Target, the bacterial thiosulfate sulfurtransferase GlpE: MDQYSCISTAQALELLKKDATVADIRDQQSFVAGHMPHAVNVNNDNLHQFMQDADMDKPLLVCCYHGISSQSAAQFLVQQGFDEVYSVNGGFEAWRVDFPDQCEK

Starting nanobody, numbered sequentially along the chain: EVQLVESGGGLVQPGRSLTLSCAASGFIVVIFPTGWYRQAPGKQRELVAAISYDGTKYADSVKGRFTISRDNAKNSIYLQMNSLRPEDTALYYCARIKTDDDPGPPVWGQGTQVTVSS

The two are predicted to dock like this:
Amino acid sequence: MDQYSCISTAQALELLKKDATVADIRDQQSFVAGHMPHAVNVNNDNLHQFMQDADMDKPLLVCCYHGISSQSAAQFLVQQGFDEVYSVNGGFEAWRVDFPDQCEK
Amino acid sequence: EVQLVESGGGLVQPGRSLTLSCAASGFIVVIFPTGWYRQAPGKQRELVAAISYDGTKYADSVKGRFTISRDNAKNSIYLQMNSLRPEDTALYYCARIKTDDDPGPPVWGQGTQVTVSS
């Protein structure tokens, strides 16, 4: 597809059941403090490796702080060839509130 | 750690050109809005040019003279400054621009001095 979708935290949780890939674009300190299950902290150093290693056919969830920068990231990743990309509404801040027991460190 | 390192400043004559460079680390420049600010002595820091995923923005005072660009492979942004004027004299900063998404203050580089005089 040539577009991404914005989804709720509840919808993101359901996609994790489908073995979705999670790209977290926040800074390293925020990531280490807490992130979504199975998230990869994606930055300029590992972006190319992330795209080489990722299964382009799996759902890809993109997480930022509050769900704004993840929209640009999702569009960028669609343009790189990912078929099913989602921006998580409210970002990790919403995830942390909605699913406090579903956070990794 | 998010870091920005500016270079390319100097002393130039009015009407000449200068290119500033900013190397960014700890974030992906194509995704996060970044740009150039400047601060002249006794003045407030002002946005000069910004680049985001979708486009660019310029202060009115530099439109047509300055061009911001991005090199995604080097994770860097640039400011091409043409037709420089004495009023362009300032300390120029590269910054990751604060958005509604970012909970913290803007992240700044150390600045690079541009001086335009005869």

All structures and effects described here come from comparing computed models, and none was measured.

## Candidate 1: Y53W and D100M

Pairing Y53W in CDR2 with D100M in CDR3 lowered computed binding relative to the starting design. Binder Y53 had rested against target Q75 and F76 and hydrogen-bonded to Q79. Tryptophan kept Q75 and reached S72 but lost F76 and Q79. Position 100 only grazed the target with either residue, so the tryptophan was the likelier cause, although it was not tested alone.

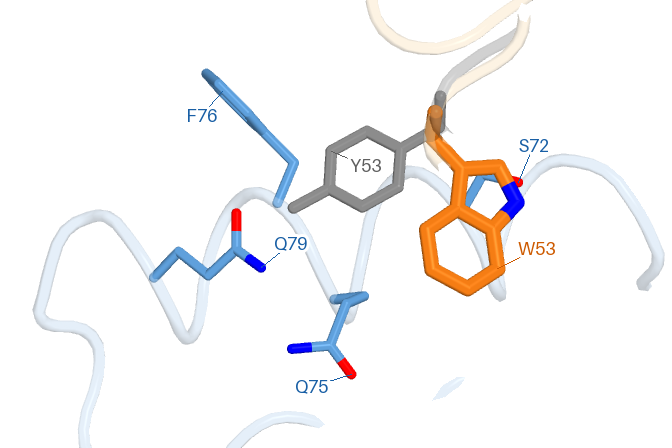
Y53W, with the old side chain in gray, the new one in orange and target S72, Q75, F76 and Q79 in blue. Throughout, dashed lines are the polar contacts of just the one model drawn; only those that persist from model to model count as bonds in the text.

## Candidate 2: V30M and D101L

With V30M in CDR1 and D101L in CDR3, the modelled interface deteriorated. Methionine preserved the valine's contact with target F76. Binder D101 had nestled into the target segment from C64 to S69, hydrogen-bonding to S69 and the backbone of H66, G67 and I68. Leucine touched H66 and I68, but its side chain cannot accept hydrogen bonds, which probably accounted for the decline.

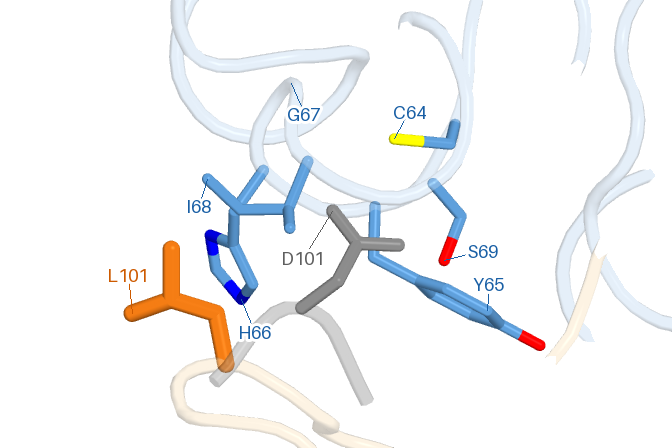
D101L beside the target segment from C64 to S69.

## Candidate 3: I31V and Y53F

I31V in CDR1 and Y53F in CDR2 together raised computed binding, and both were carried forward. The smaller V31 retained target A73 and added S69. F53, lacking the tyrosine hydroxyl, gave up the hydrogen bond to target Q79 but lay against S72 as well as Q75 and F76. A closer fit along this target helix may have outweighed the lost bond, though neither mutation could be credited alone.

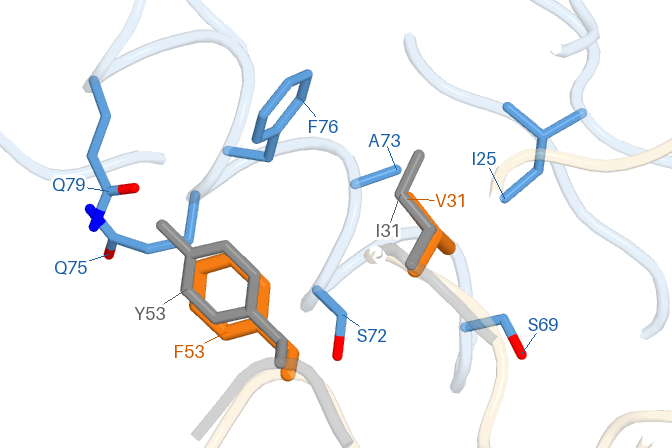
I31V and Y53F with target residues including S69, S72, A73, Q75 and F76.

## Candidate 4: D101Y

After D101Y in CDR3, computed binding went down from that of the best design so far. Tyrosine met target H66 and I68 but reproduced none of the aspartate's hydrogen bonds. The target loop apparently suited a compact carboxylate, which can accept bonds from several backbone amides at once.

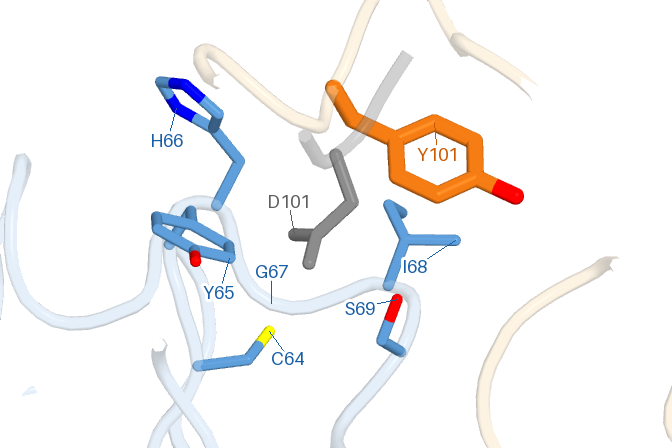
D101Y at target C64, Y65, H66, G67, I68 and S69.

## Candidate 5: G104D

The CDR3 mutation G104D left computed binding essentially unchanged and was not kept. Glycine had made no stable contact, whereas the aspartate sat near the like-charged target D27, as did binder D102. Binder R96 meanwhile formed a salt bridge with D27, so attraction and repulsion may have cancelled.

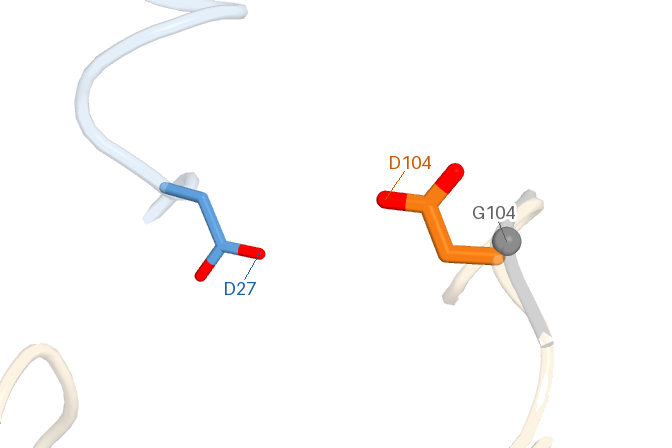
G104D and target D27.

## Candidate 6: F32H

Introducing F32H into CDR1 made the modelled interface deteriorate. Phenylalanine had pressed against target I25 and S69, while histidine only brushed S69. Binder V31 also shifted from target S69 to S72. The smaller, more polar ring was probably a poor partner for the hydrophobic I25.

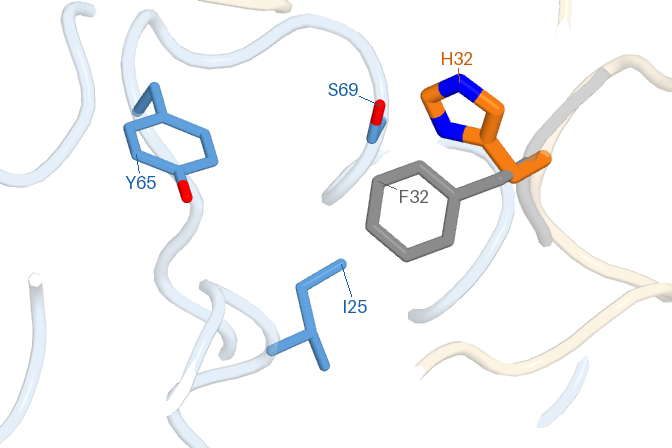
F32H near target I25, Y65 and S69.

## Candidate 7: V31I and F32H

When F32H was combined with the reversion V31I, computed binding fell. Histidine again lost target I25, and I31 held A73 but not S69. A new contact between binder I28 and target N44 was evidently not enough to compensate.

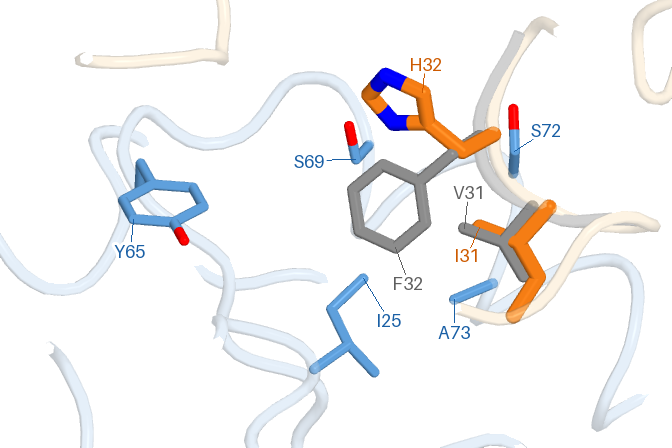
V31I and F32H with target I25, Y65, S69, S72 and A73.

## Candidate 8: F53L

F53L in CDR2 reduced computed binding. Leucine stayed against target S72 and Q75 but no longer reached F76, and binder V31 lost target S69. The broader phenyl ring seemed better able to span this stretch of helix.

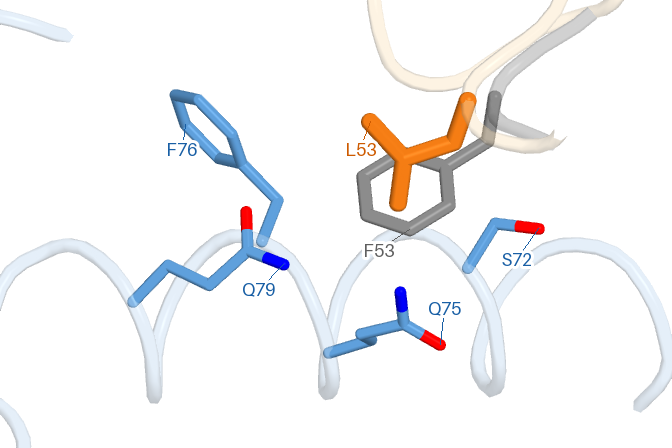
F53L facing target S72, Q75, F76 and Q79.

## Candidate 9: D102G

With D102G in CDR3, the modelled interface improved, and this candidate became the best design so far. Position 102 only skimmed target Y65 before and after, so the effect appeared indirect. Target D27 gained a salt bridge with binder R96 and a contact with binder V2. Binder D101 traded its hydrogen bond to the target G67 backbone for one to the Y65 backbone, while losing its packing against Y65. Removing a negative charge may have eased the approach to D27, and glycine's flexibility may also have helped.

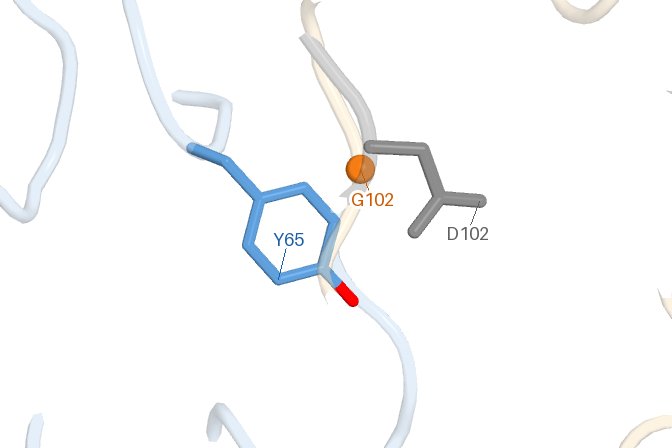
D102G next to target Y65.

## Candidate 10: I28T

The single CDR1 mutation I28T sent computed binding sharply down. Isoleucine had lain against target V42, N43 and L47. With threonine the binder could not be placed reliably, leaving no new contacts to interpret. A shorter, polar side chain plausibly removed a hydrophobic anchor.

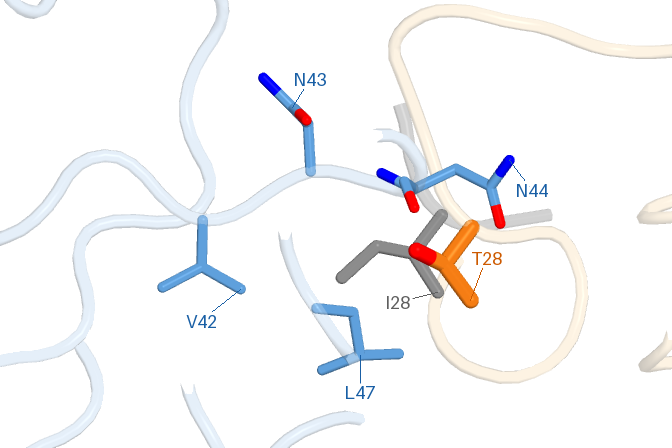
I28T with target V42, N43, N44 and L47.

## Candidate 11: F53Q and R96Y

Combining F53Q in CDR2 with R96Y in CDR3 caused the modelled interface to deteriorate severely, and no dependable binding geometry emerged. The mutations removed both the ring that had covered target S72, Q75 and F76 and the positive charge that had paired with target D27. Either loss could have contributed.

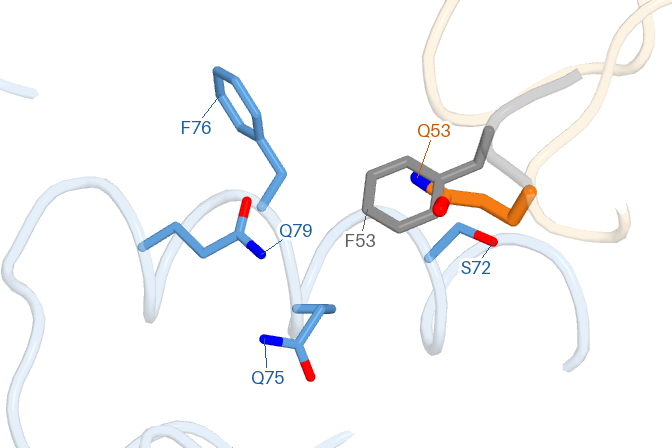
F53Q with target S72, Q75, F76 and Q79.

## Candidate 12: F27Y and P103K

F27Y in CDR1 and P103K in CDR3 produced a large drop in computed binding. Local changes were modest: position 27 kept a faint contact with target N44 but not N43, and lysine met target Y65 as proline had. Elsewhere, binder D101 regained packing against Y65, but binder V2 and R96 both lost target D27. Replacing the rigid proline may have disturbed CDR3 and its salt bridge, though the mutations were not separated.

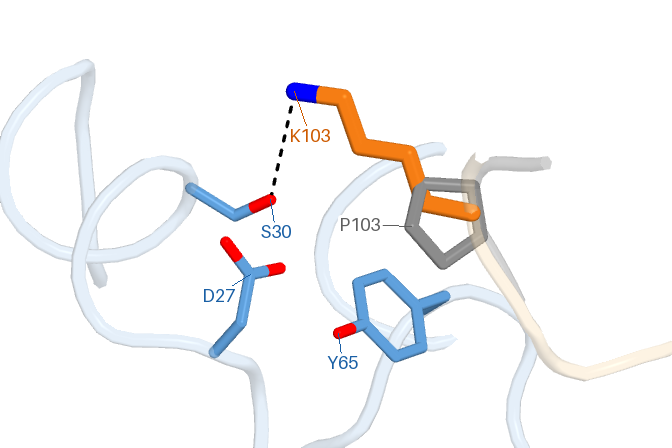
P103K near target D27, S30 and Y65.

## Candidate 13: G102Y

On making G102Y in CDR3, computed binding went up, and the tyrosine was carried forward. It settled against target Y65, which glycine had scarcely reached. Binder D101 recovered its packing against Y65 and its hydrogen bond to the target G67 backbone, while losing those to the Y65 and S69 backbones. Tyrosine probably helped by adding aromatic contact without restoring the original negative charge.

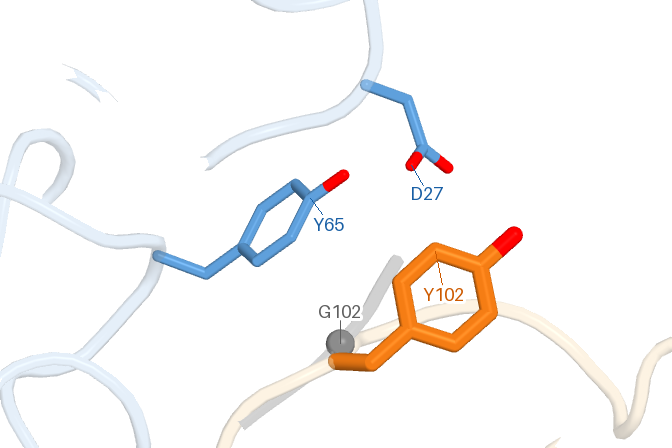
G102Y with target D27 and Y65.

## Candidate 14: F53L

Repeated in the design containing Y102, F53L left the modelled interface about as good as before, and F53 was retained. This time leucine reached target F76 along with S72 and Q75, although binder V31 again lost target S69. The contrast with candidate 8 suggested that reaching F76 mattered more than aromaticity itself.

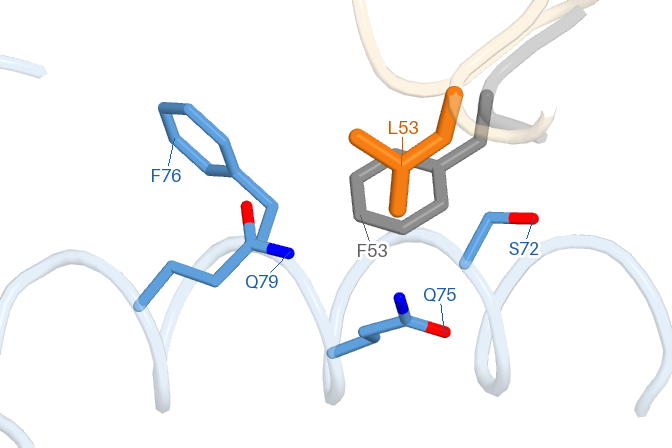
F53L alongside target S72, Q75, F76 and Q79.

## Candidate 15: F53V

Shortening the same CDR2 side chain through F53V brought computed binding down. Valine touched only target S72, giving up Q75 and F76. Hydrophobic character without sufficient length appeared inadequate here.

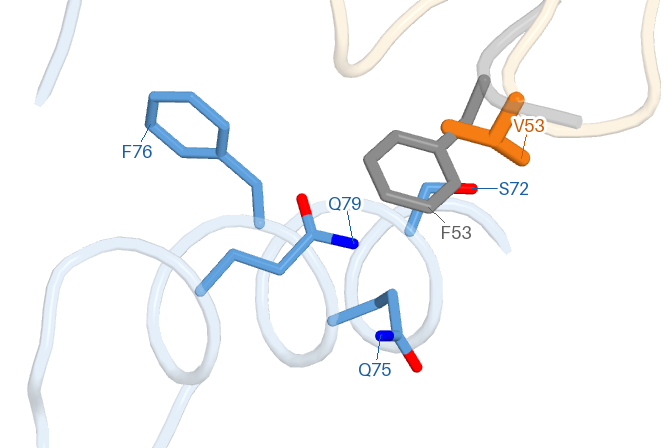
F53V opposite target S72, Q75, F76 and Q79.

## Candidate 16: V30Y and D101L

With V30Y in CDR1 and D101L in CDR3, computed binding fell steeply, and the binder's placement became uncertain. Leucine could not supply the aspartate's hydrogen bonds to target H66 through S69. Tyrosine may also have been too bulky where V30 had met target F76, but its share of the loss remained unknown.

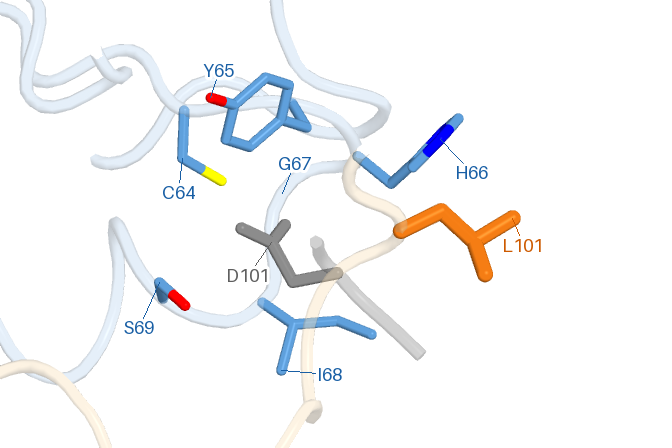
D101L with target residues C64 through S69.

## Candidate 17: V31I and F53P

The pair V31I in CDR1 and F53P in CDR2 led the modelled interface to deteriorate. I31 kept target A73 but lost S69, and proline reached only target S72, leaving Q75 and F76. Binder D101 added a hydrogen bond to the target Y65 backbone, which apparently did not offset the reduced coverage of the helix.

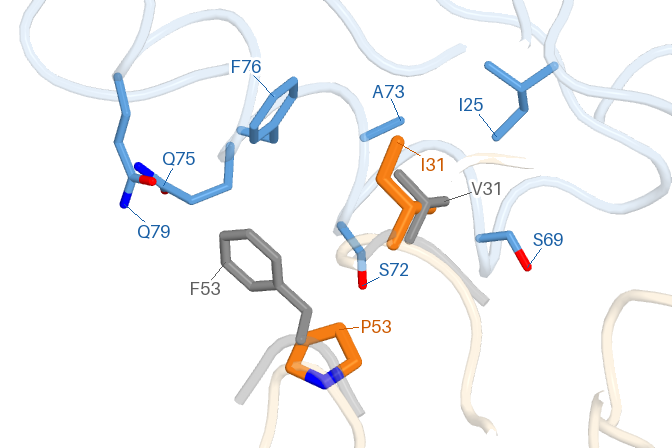
V31I and F53P with target residues including S69, S72, A73, Q75 and F76.

## Candidate 18: D101A

D101A in CDR3 greatly lowered computed binding. Alanine made only glancing contact with target Y65, H66 and S69, and the aspartate's close packing and hydrogen bonds disappeared. Since both small and bulky replacements had fared poorly, the carboxylate itself was probably what this site favored.

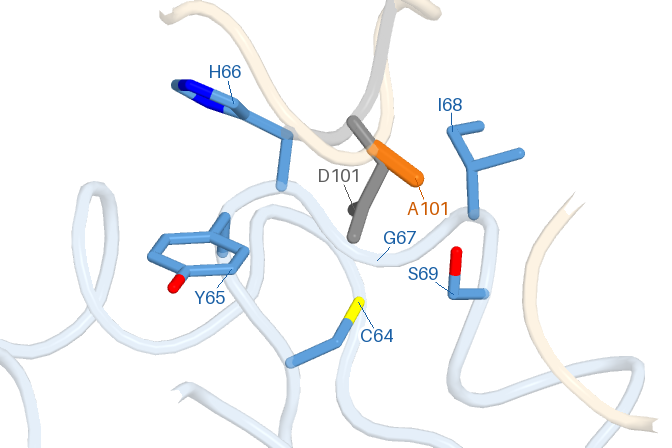
D101A at the target segment from C64 to S69.

## Candidate 19: F32Y and P103Y

When F32Y in CDR1 accompanied P103Y in CDR3, computed binding went down. Y32 kept target S69 but exchanged packing against I25 for a hydrogen bond to its backbone. Position 103 moved from target Y65 to H66, and binder D101 gained hydrogen bonds to the target Y65 and S69 backbones. The added bonds may not have repaid the lost nonpolar contact, although neither mutation was isolated.

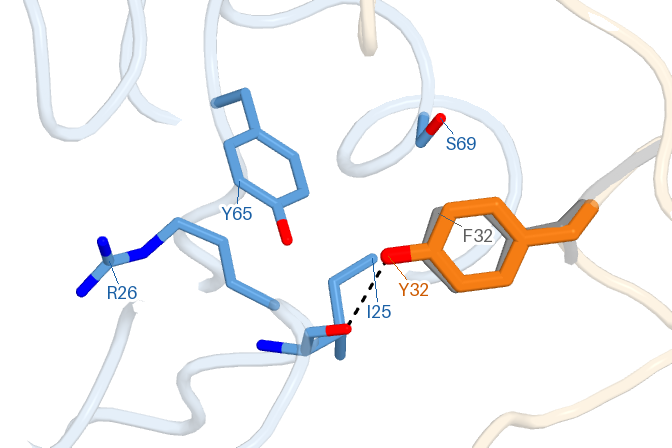
F32Y near target I25, R26, Y65 and S69.

## The resulting design

Candidate 13 was the best overall. It differed from the start by I31V, Y53F and D102Y, and had much higher computed binding and a confidently modelled interface.

Its sequence was: EVQLVESGGGLVQPGRSLTLSCAASGFIVVVFPTGWYRQAPGKQRELVAAISFDGTKYADSVKGRFTISRDNAKNSIYLQMNSLRPEDTALYYCARIKTDDYPGPPVWGQGTQVTVSS

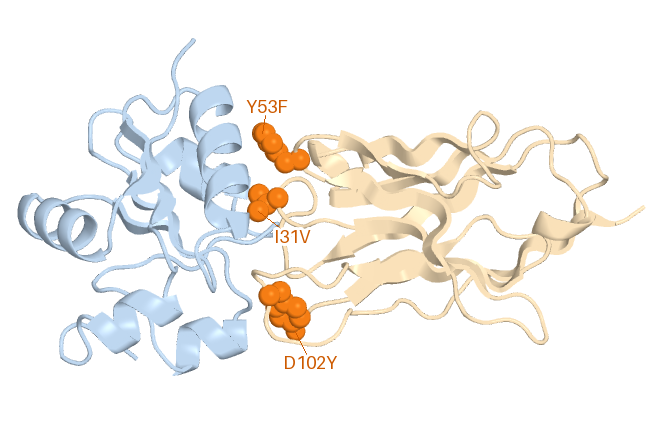
The whole final complex, with the target in pale blue, the binder in pale orange and the side chains that differ from the start as orange spheres.

In CDR3, the predictions favored aspartate at binder position 101, hydrogen-bonded to target S69 and the backbone of H66, G67 and I68. Beside it they favored tyrosine at 102 against target Y65. Binder P103, also against Y65, and R96, paired with target D27, appeared worth keeping, although each was changed only alongside another mutation.

In CDR1 and CDR2, the predictions favored nonpolar side chains of suitable size: isoleucine at 28 against target V42 and L47, phenylalanine at 32 against target I25, and phenylalanine at 53 spanning target S72 to F76. Leucine matched it at 53 only when it reached F76. Valines at 30 and 31 fitted the same target helix, though neither was tested alone.

The changes to avoid, according to the models, were replacing binder D101, making 28 or 32 more polar, placing a side chain at 53 that missed target F76, and leaving a negative charge at 102, in the vicinity of target D27.